# Tuning a minibinder against an MmcQ/YjbR family protein

The starting design is a 91-residue minibinder that lays a sheet of β-strands against its target, an MmcQ/YjbR family DNA-binding protein from Paracoccaceae.

Target sequence: MTDPEELYERLATAFLARPRVSKGKMLASEALRIDGKSFAYLSEAGLVLKLPEPMAAGLVDEMRATPLEVGKRVMREWVVIPAADRDHWESLMSDAMDFVGERRKS

Starting design: SNLPVTIRIEFASGSILDVEIDSDKNARVTYRSKVTVEVDGDDITISADDIPPVYIALDDDDVYVEIGNKEFIRGHVTDKVNGKTVTVEVQ

Backbone model:
Amino acid sequence: MTDPEELYERLATAFLARPRVSKGKMLASEALRIDGKSFAYLSEAGLVLKLPEPMAAGLVDEMRATPLEVGKRVMREWVVIPAADRDHWESLMSDAMDFVGERRKS
Amino acid sequence: SNLPVTIRIEFASGSILDVEIDSDKNARVTYRSKVTVEVDGDDITISADDIPPVYIALDDDDVYVEIGNKEFIRGHVTDKVNGKTVTVEVQ
């Protein structure tokens, strides 16, 4: 069973090989970006991903994720996927990349 | 849109760091001493000798501020960073 940090680094390297994917700062962390917009980063609580609200809510309802909390605010599109569910990290990272990468620039 | 935004940070010393980010994502920083401002996409890091690093992230309609291990979001929030009071206002 691969260490979560080692797994994340391996996945991140693979995503960075794709066009439009880069890395950059996300607060005090380093995140993967698609077209300059952050979609994934690793925290001590697990893999943090930006996903469509219905998908994020579904994962939380299935006890496979927790919402990202910033202060008192519960984020609707950011979720934390714990290391216990790391078998799903790659597919969910791809979903996050596609979601953020297809979003219209505001 | 979350821009323009004004971020005011008051540290326990009484020092005030003001950050204004316009709709083109240009940042103007006001502080009583020398600051370093690093911009990396939608992420801004502000450093000075007498304060912990201030991280600002712009994410669609949201503005996040992180100082030490404490996170602040739009509104007015007071918390402790390394045992010292920090008040953050994001408007």
């Amino acid at each position: 069973m691969t260490d979560p940090e080692e797994l994340y680094e391996r996945l991140a390297t693979a995503f960075l090989a794709r066009p439009r994917v880069s890395k950059g700062k996300m607060l005090a962390s380093e995140a993967l970006r698609i077209d300059g917009k952050s979609f994934a980063y690793l925290s001590e609580a697990g893999l943090v991903l930006k996903l469509p609200e219905p998908m994020a809510a579904g994962l939380v309802d299935e006890m496979r994720a927790t919402p990202l909390e910033v202060g008192k605010r519960v984020m609707r599109e950011w979720v934390v996927i714990p290391a216990a569910d790391r078998d799903h990290w790659e597919s969910l990272m791809s979903d996050a990349m596609d979601f953020v990468g297809e979003r219209r620039k505001s | 849109s979350n821009l323009p935004v004004t971020i005011r940070i008051e540290f326990a010393s009484g020092s005030i760091l003001d950050v204004e980010i316009d709709s083109d994502k240009n940042a103007r920083v006001t502080y009583r001493s020398k600051v370093t401002v690093e911009v990396d996409g939608d992420d801004i890091t502000i450093s000075a000798d007498d304060i912990p690093p201030v991280y600002i992230a712009l994410d669609d309609d949201d503005v996040y501020v992180e100082i030490g291990n404490k996170e602040f979001i739009r509104g007015h929030v007071t918390d402790k960073v390394n045992g010292k009071t920090v008040t953050v206002e994001v408007q």

In the middle of the interface, binder residues Y55, A57, Y64 and E66 gather around target L27, while Y64, E71 and I73 meet target V70. Around this nonpolar patch, the binder's aspartates form salt bridges: D40 with target R33, D42 with target K37, D59 with target K50, D60 with target K50 and R103, and D62 with target R73.

Structures and outcomes here are computed rather than measured, with each mutation's effect inferred from how a structure prediction model rates the interface. Each design is built on and compared with the best so far, called the reference. Mutations are always on the binder.

## 1. Y64→M

With Y64→M, the binder is predicted to bind the target far more avidly. The tyrosine touches target L27, V70 and M75, and methionine keeps the first two. Elsewhere, binder D43 gains a salt bridge with target R33, Y55 reaches target K25, and E66 hydrogen-bonds to the backbone of target A28. A slimmer, flexible side chain may let the surfaces settle together. This becomes the reference.

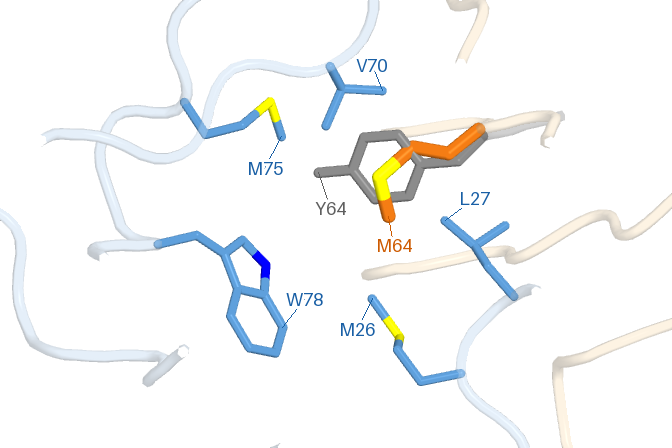
Y64→M near target L27, V70 and M75, with the old side chain gray, the new one orange and target residues blue. Throughout, dashed lines are the polar contacts of just the one model drawn; the description keeps to bonds found in a majority of the models.

## 2. A57→F and D59→F

The binder is altered by A57→F and D59→F. Its modelled grip is thereby greatly loosened, and no reliable pose emerges. In the reference, A57 rests on target L27, while D59 pairs with target K50 and hydrogen-bonds to target W78. Phenylalanine can make neither polar bond, and the rings may crowd the interface. Either mutation could be responsible.

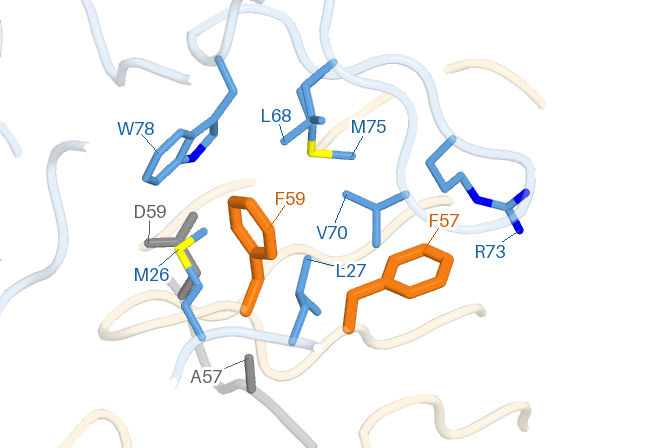
A57→F and D59→F among target M26, L27, M75 and W78.

## 3. I56→Y

I56→Y on the binder: predicted binding sharply down against the reference. I56 only grazes target L27, and the variant cannot be placed with confidence, so contacts do not explain the loss. Since side chains alternate sides along a strand, I56 probably points into the binder's core, where tyrosine may fit poorly.

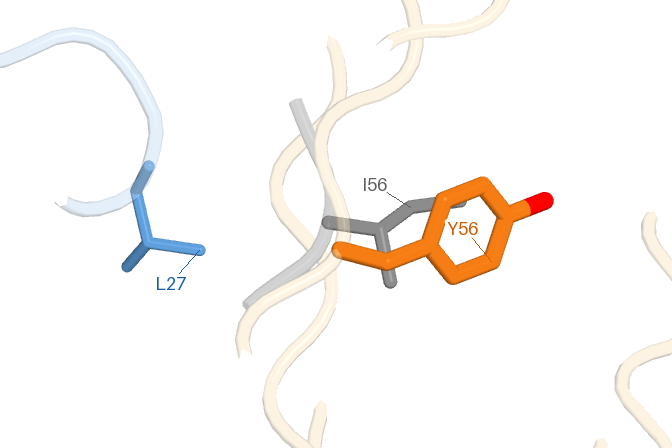
I56→Y, shown with target L27.

## 4. D43→L, E66→Q and I73→S

The expected effect on affinity of D43→L, E66→Q and I73→S is strongly detrimental. In the reference, D43 bonds to target R33 and the backbone of target L27, E66 bonds to the backbone of target A28, and I73 lies against target V70 and R73. The variant has no dependable pose. Leucine's inability to replace the aspartate's bonds is one plausible cause, though nothing here isolates it.

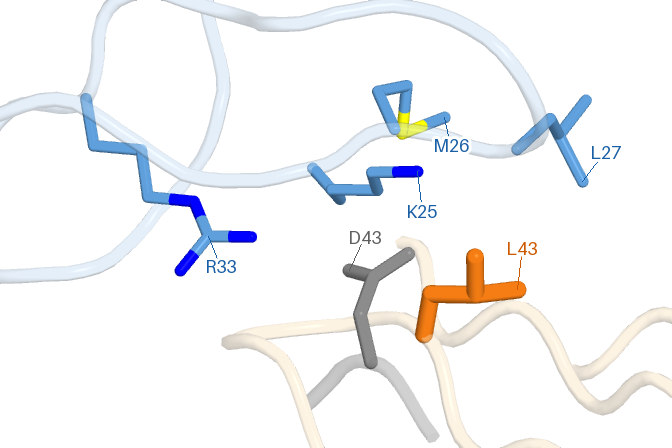
D43→L beside target K25, M26, L27 and R33.

## 5. D40→Q, G41→E and Y55→I

With D40→Q, G41→E and Y55→I, the binder is expected to bind much less avidly. Its placement becomes uncertain. Glutamine lacks the charge that pairs D40 with target R33, and isoleucine lacks the broad ring that Y55 spreads over target K25, L27 and A28. G41 hardly meets the target, but may help its loop turn. Any of these changes could contribute.

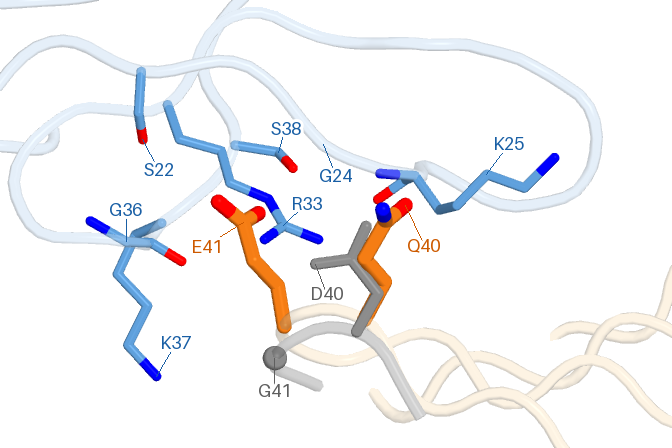
D40→Q and G41→E near target K25, R33 and K37, with the variant laid onto the reference pose.

## 6. I56→W

The binder is altered by I56→W, and its predicted hold on the target is much weakened. The isoleucine's glancing contact with target L27 is little to lose, yet again no convincing complex forms. Two large aromatics now fare alike here, which suggests limited room within the binder's own fold.

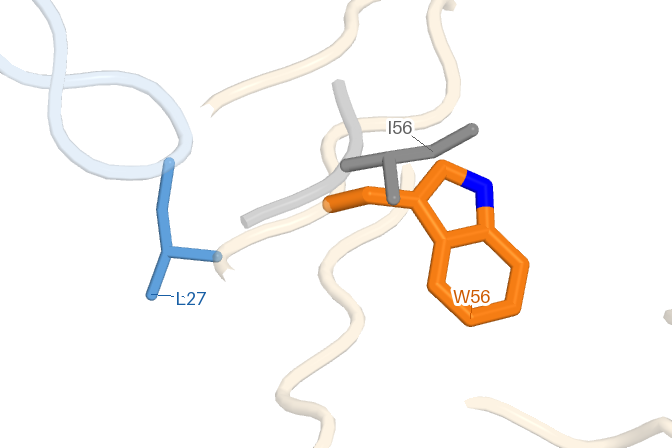
I56→W, shown with target L27.

## 7. D62→T

D62→T on the binder: computed binding far below the reference. Threonine still touches target M75, but the salt bridge to target R73 disappears, as does the bond from binder E66 to the backbone of target A28. As this is a lone mutation, it suggests that a negative charge facing the arginine is worth a great deal.

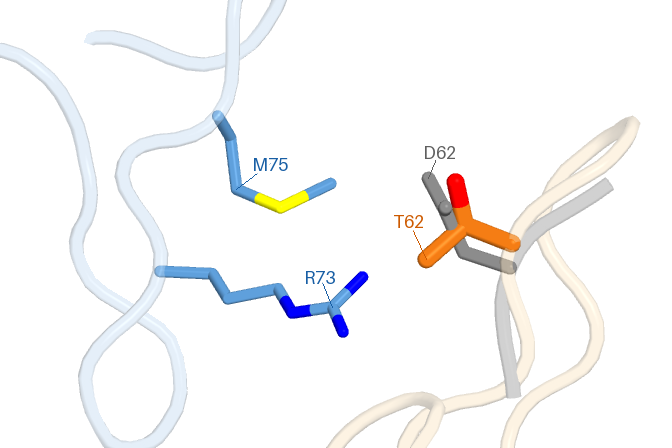
D62→T next to target R73 and M75.

## 8. D43→L, E66→Q and E71→L

The predicted effect on affinity of D43→L, E66→Q and E71→L is severely detrimental. E71 leans on target V70 in the reference, but without a trustworthy pose we cannot tell whether leucine does too. This design shares two mutations with design 4, so suspicion falls on those, especially the loss of D43's polar bonds to target L27 and R33.

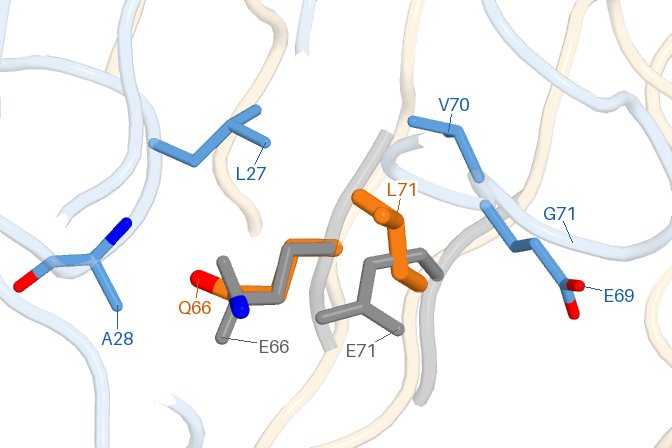
E71→L and E66→Q near target L27, A28 and V70, overlaid on the reference pose.

## 9. D40→W, E66→L and F72→Y

With D40→W, E66→L and F72→Y, the modelled binder binds far less avidly and finds no clear position. Tryptophan cannot reproduce D40's salt bridge with target R33, nor can a leucine side chain hydrogen-bond to target A28. F72 only brushes target V70 and G71. Lost polar contacts are a reasonable explanation, as is added bulk.

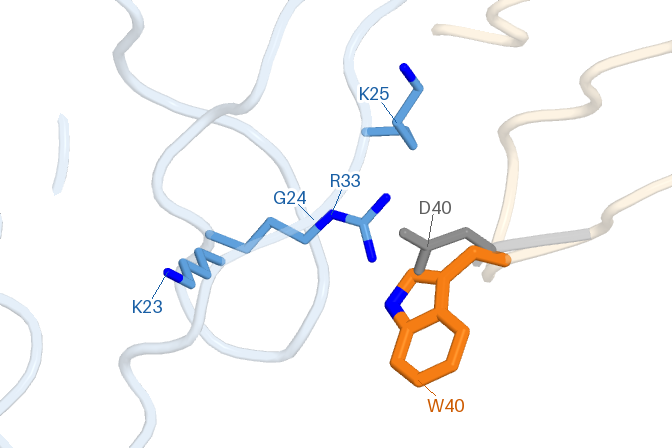
D40→W near target G24, K25 and R33, with the variant placed in the reference pose.

## 10. D59→E, E71→D and F72→L

The binder is altered by D59→E, E71→D and F72→L. Its computed grip slackens greatly, and the pose shifts. E59 keeps the salt bridge with target K50 but loses both the hydrogen bond and the packing with target W78. Neither D71 nor L72 holds a steady contact, and binder I73 leaves target R73. Every charge is preserved, so side-chain length and shape appear to matter too.

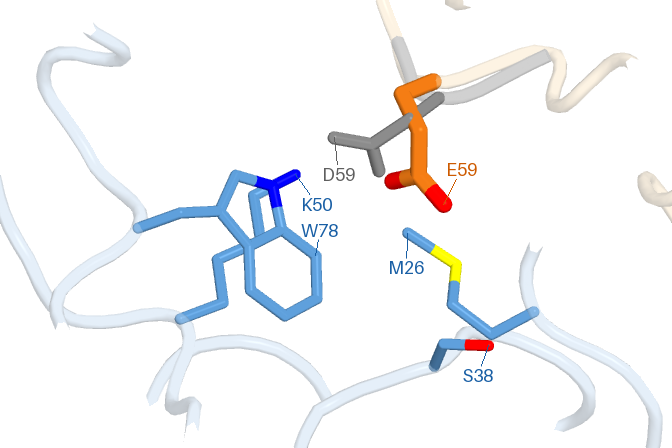
D59→E with target M26, S38, K50 and W78.

## 11. D43→N and E66→Q

D43→N and E66→Q on the binder: predicted binding up against the reference. N43 gives up the salt bridge with target R33 but hydrogen-bonds to the backbone of both target K25 and L27. Q66 keeps the glutamate's contacts, and binder E71 gains a backbone-to-backbone bond with target G71. Amides can both donate and accept hydrogen bonds, which may suit exposed backbone. Neither mutation is tested alone, and both enter the new reference.

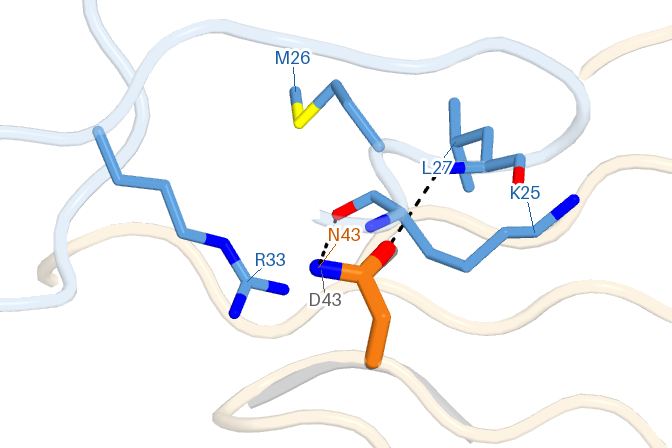
D43→N alongside target K25, M26, L27 and R33.

## 12. M64→V, F72→S and I73→M

The expected effect on affinity of M64→V, F72→S and I73→M is detrimental. V64 still meets target L27 and V70, but M73 loses the isoleucine's contacts with target V70 and R73, and S72 makes no lasting contact. Binder E71 lets go of target V70 and G71, and Q66 loses its bond to target A28. This edge of the sheet seems to loosen, though no single mutation can be blamed.

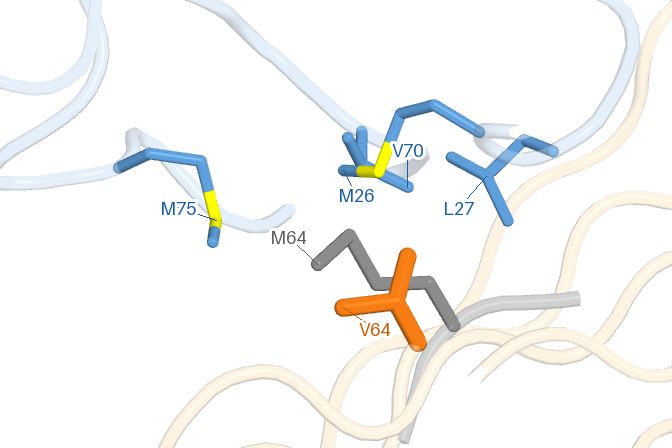
M64→V amid target M26, L27, V70 and M75.

## 13. N43→G, D59→S and F72→H

With N43→G, D59→S and F72→H, the binder is predicted to bind far less avidly, with no well-defined pose. Glycine removes the side chain that lies along target K25 to L27, and serine cannot form D59's salt bridge with target K50. Two anchors are probably weakened at once, while the histidine's part is unclear.

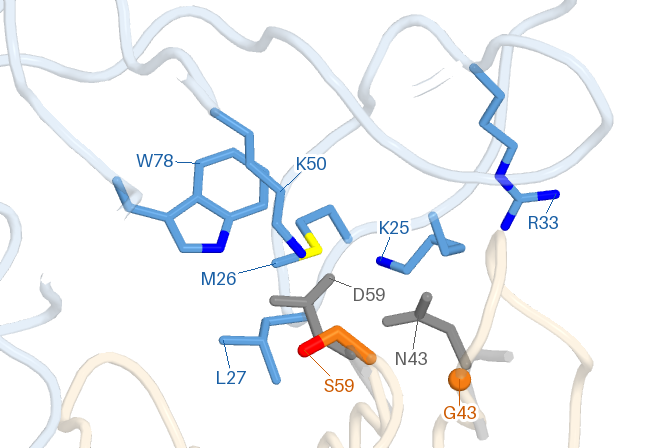
N43→G and D59→S with target K25, L27, K50 and W78, superimposed on the reference pose.

## 14. N43→T

The binder is altered by N43→T, which greatly loosens its predicted grip. Threonine retains the hydrogen bonds to the backbone of target K25 and L27, and its packing merely moves from target M26 to L27. These contacts do not account for so large a loss, although threonine's branched shape may sit less comfortably here.

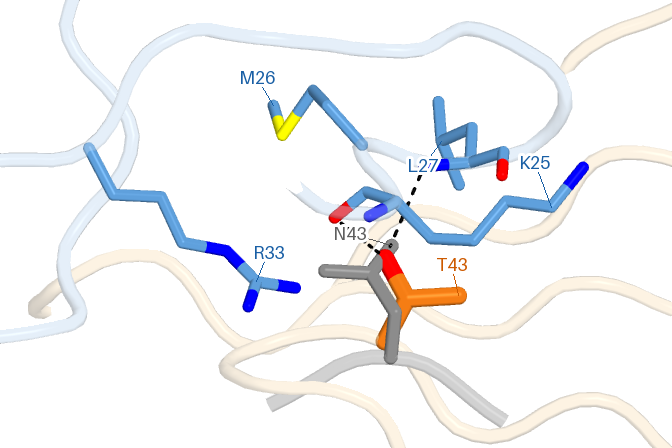
N43→T beside target K25, M26, L27 and R33.

## 15. G41→R and I73→S

G41→R and I73→S on the binder: modelled binding about level with the reference. R41 now rests against target R33, bringing two positive charges together. S73 stays in touch with target V70 and R73 and adds a hydrogen bond to the backbone of that valine. A gain and a cost may cancel, or both mutations may be neutral. The reference is unchanged.

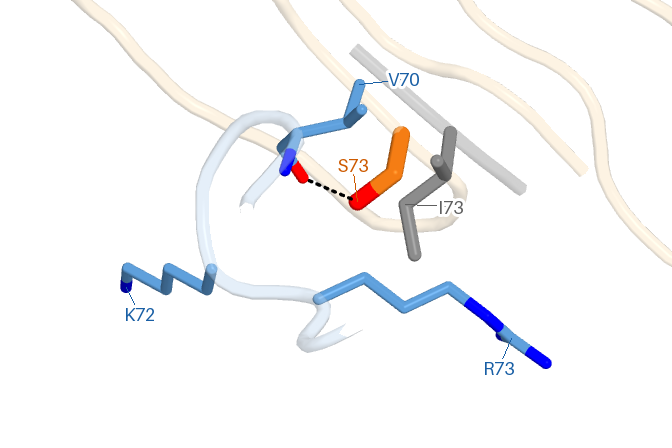
I73→S near target V70, K72 and R73.

## 16. M64→Y

The computed effect on affinity of M64→Y is detrimental. Restoring tyrosine recovers the contact with target M75 but costs the backbone bond between binder E71 and target G71. This agrees with design 1: the ring touches more of the target, yet seems to hinder bonds elsewhere. Methionine stays.

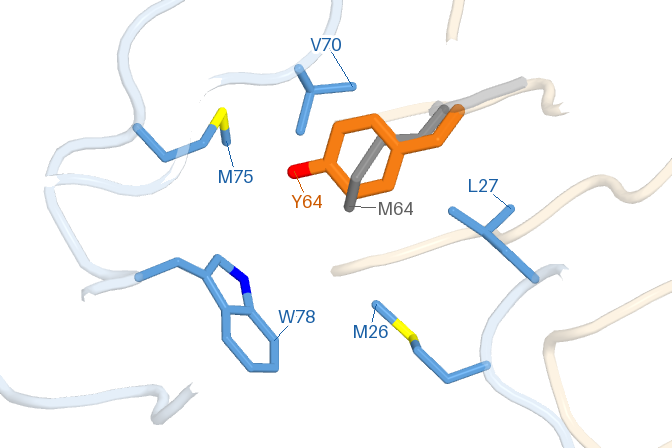
M64→Y among target L27, V70, M75 and W78.

## 17. E71→S, I73→S and V77→Y

With E71→S, I73→S and V77→Y, the binder is expected to bind more avidly. V77 has no steady contact, whereas Y77 lies against target G71 and K72 and hydrogen-bonds to the lysine's backbone. S71 leaves target V70 but keeps the backbone bond to target G71, and S73 bonds to the backbone of target V70. Binder H76 also gains a bond to target K72, and D62 settles against target R73. Fuller engagement of this loop probably explains the gain, and all three mutations are kept.

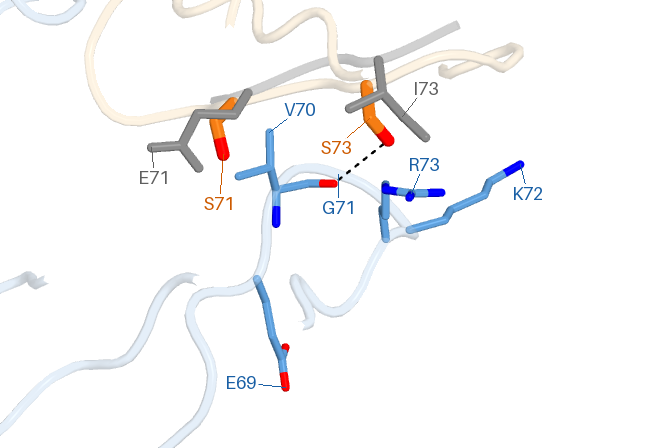
I73→S and E71→S along the target loop from E69 to R73.

## What this target wants from a binder

Design 17 is the best overall, with a confidently modelled interface and far better predicted binding than the start. It carries D43→N, Y64→M, E66→Q, E71→S, I73→S and V77→Y.

Final design: SNLPVTIRIEFASGSILDVEIDSDKNARVTYRSKVTVEVDGDNITISADDIPPVYIALDDDDVMVQIGNKSFSRGHYTDKVNGKTVTVEVQ

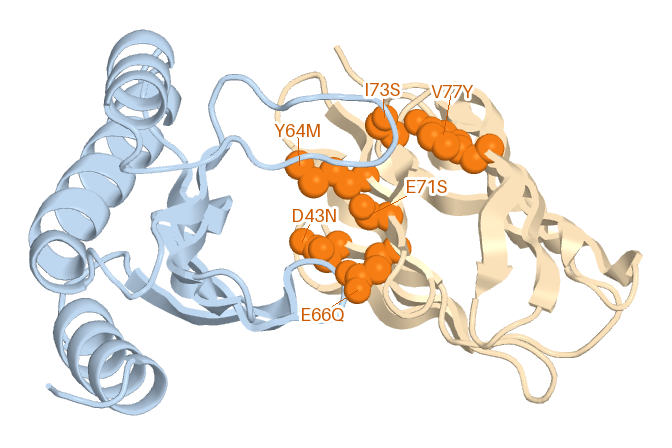
The final complex, with the target pale blue, the binder pale orange and side chains that differ from the start as orange spheres.

The predictions favor a close-fitting nonpolar center, with binder Y55, A57 and M64 around target L27, and M64 also reaching target V70. At position 64, flexible methionine outranks tyrosine in both comparisons.

Around that center, they favor acids facing the target's basic side chains. Binder D62, opposite target R73, has the most direct support. D40 and D59 look important but change only alongside other residues, while D42 and D60 make salt bridges that go untested.

Where the target exposes backbone, the predictions favor neutral hydrogen-bonding side chains: binder N43 and Q66 along target K25 to A28, and S73 and Y77 along target V70 to K72, with S71 bonding through its own backbone. These earn their places as groups.

The changes to avoid are large aromatics at binder position 56, threonine at 43 and loss of the acid at 62. Combinations that put leucine or glycine at 43, or replace D40 or D59, also rank far lower, even one that preserves every charge.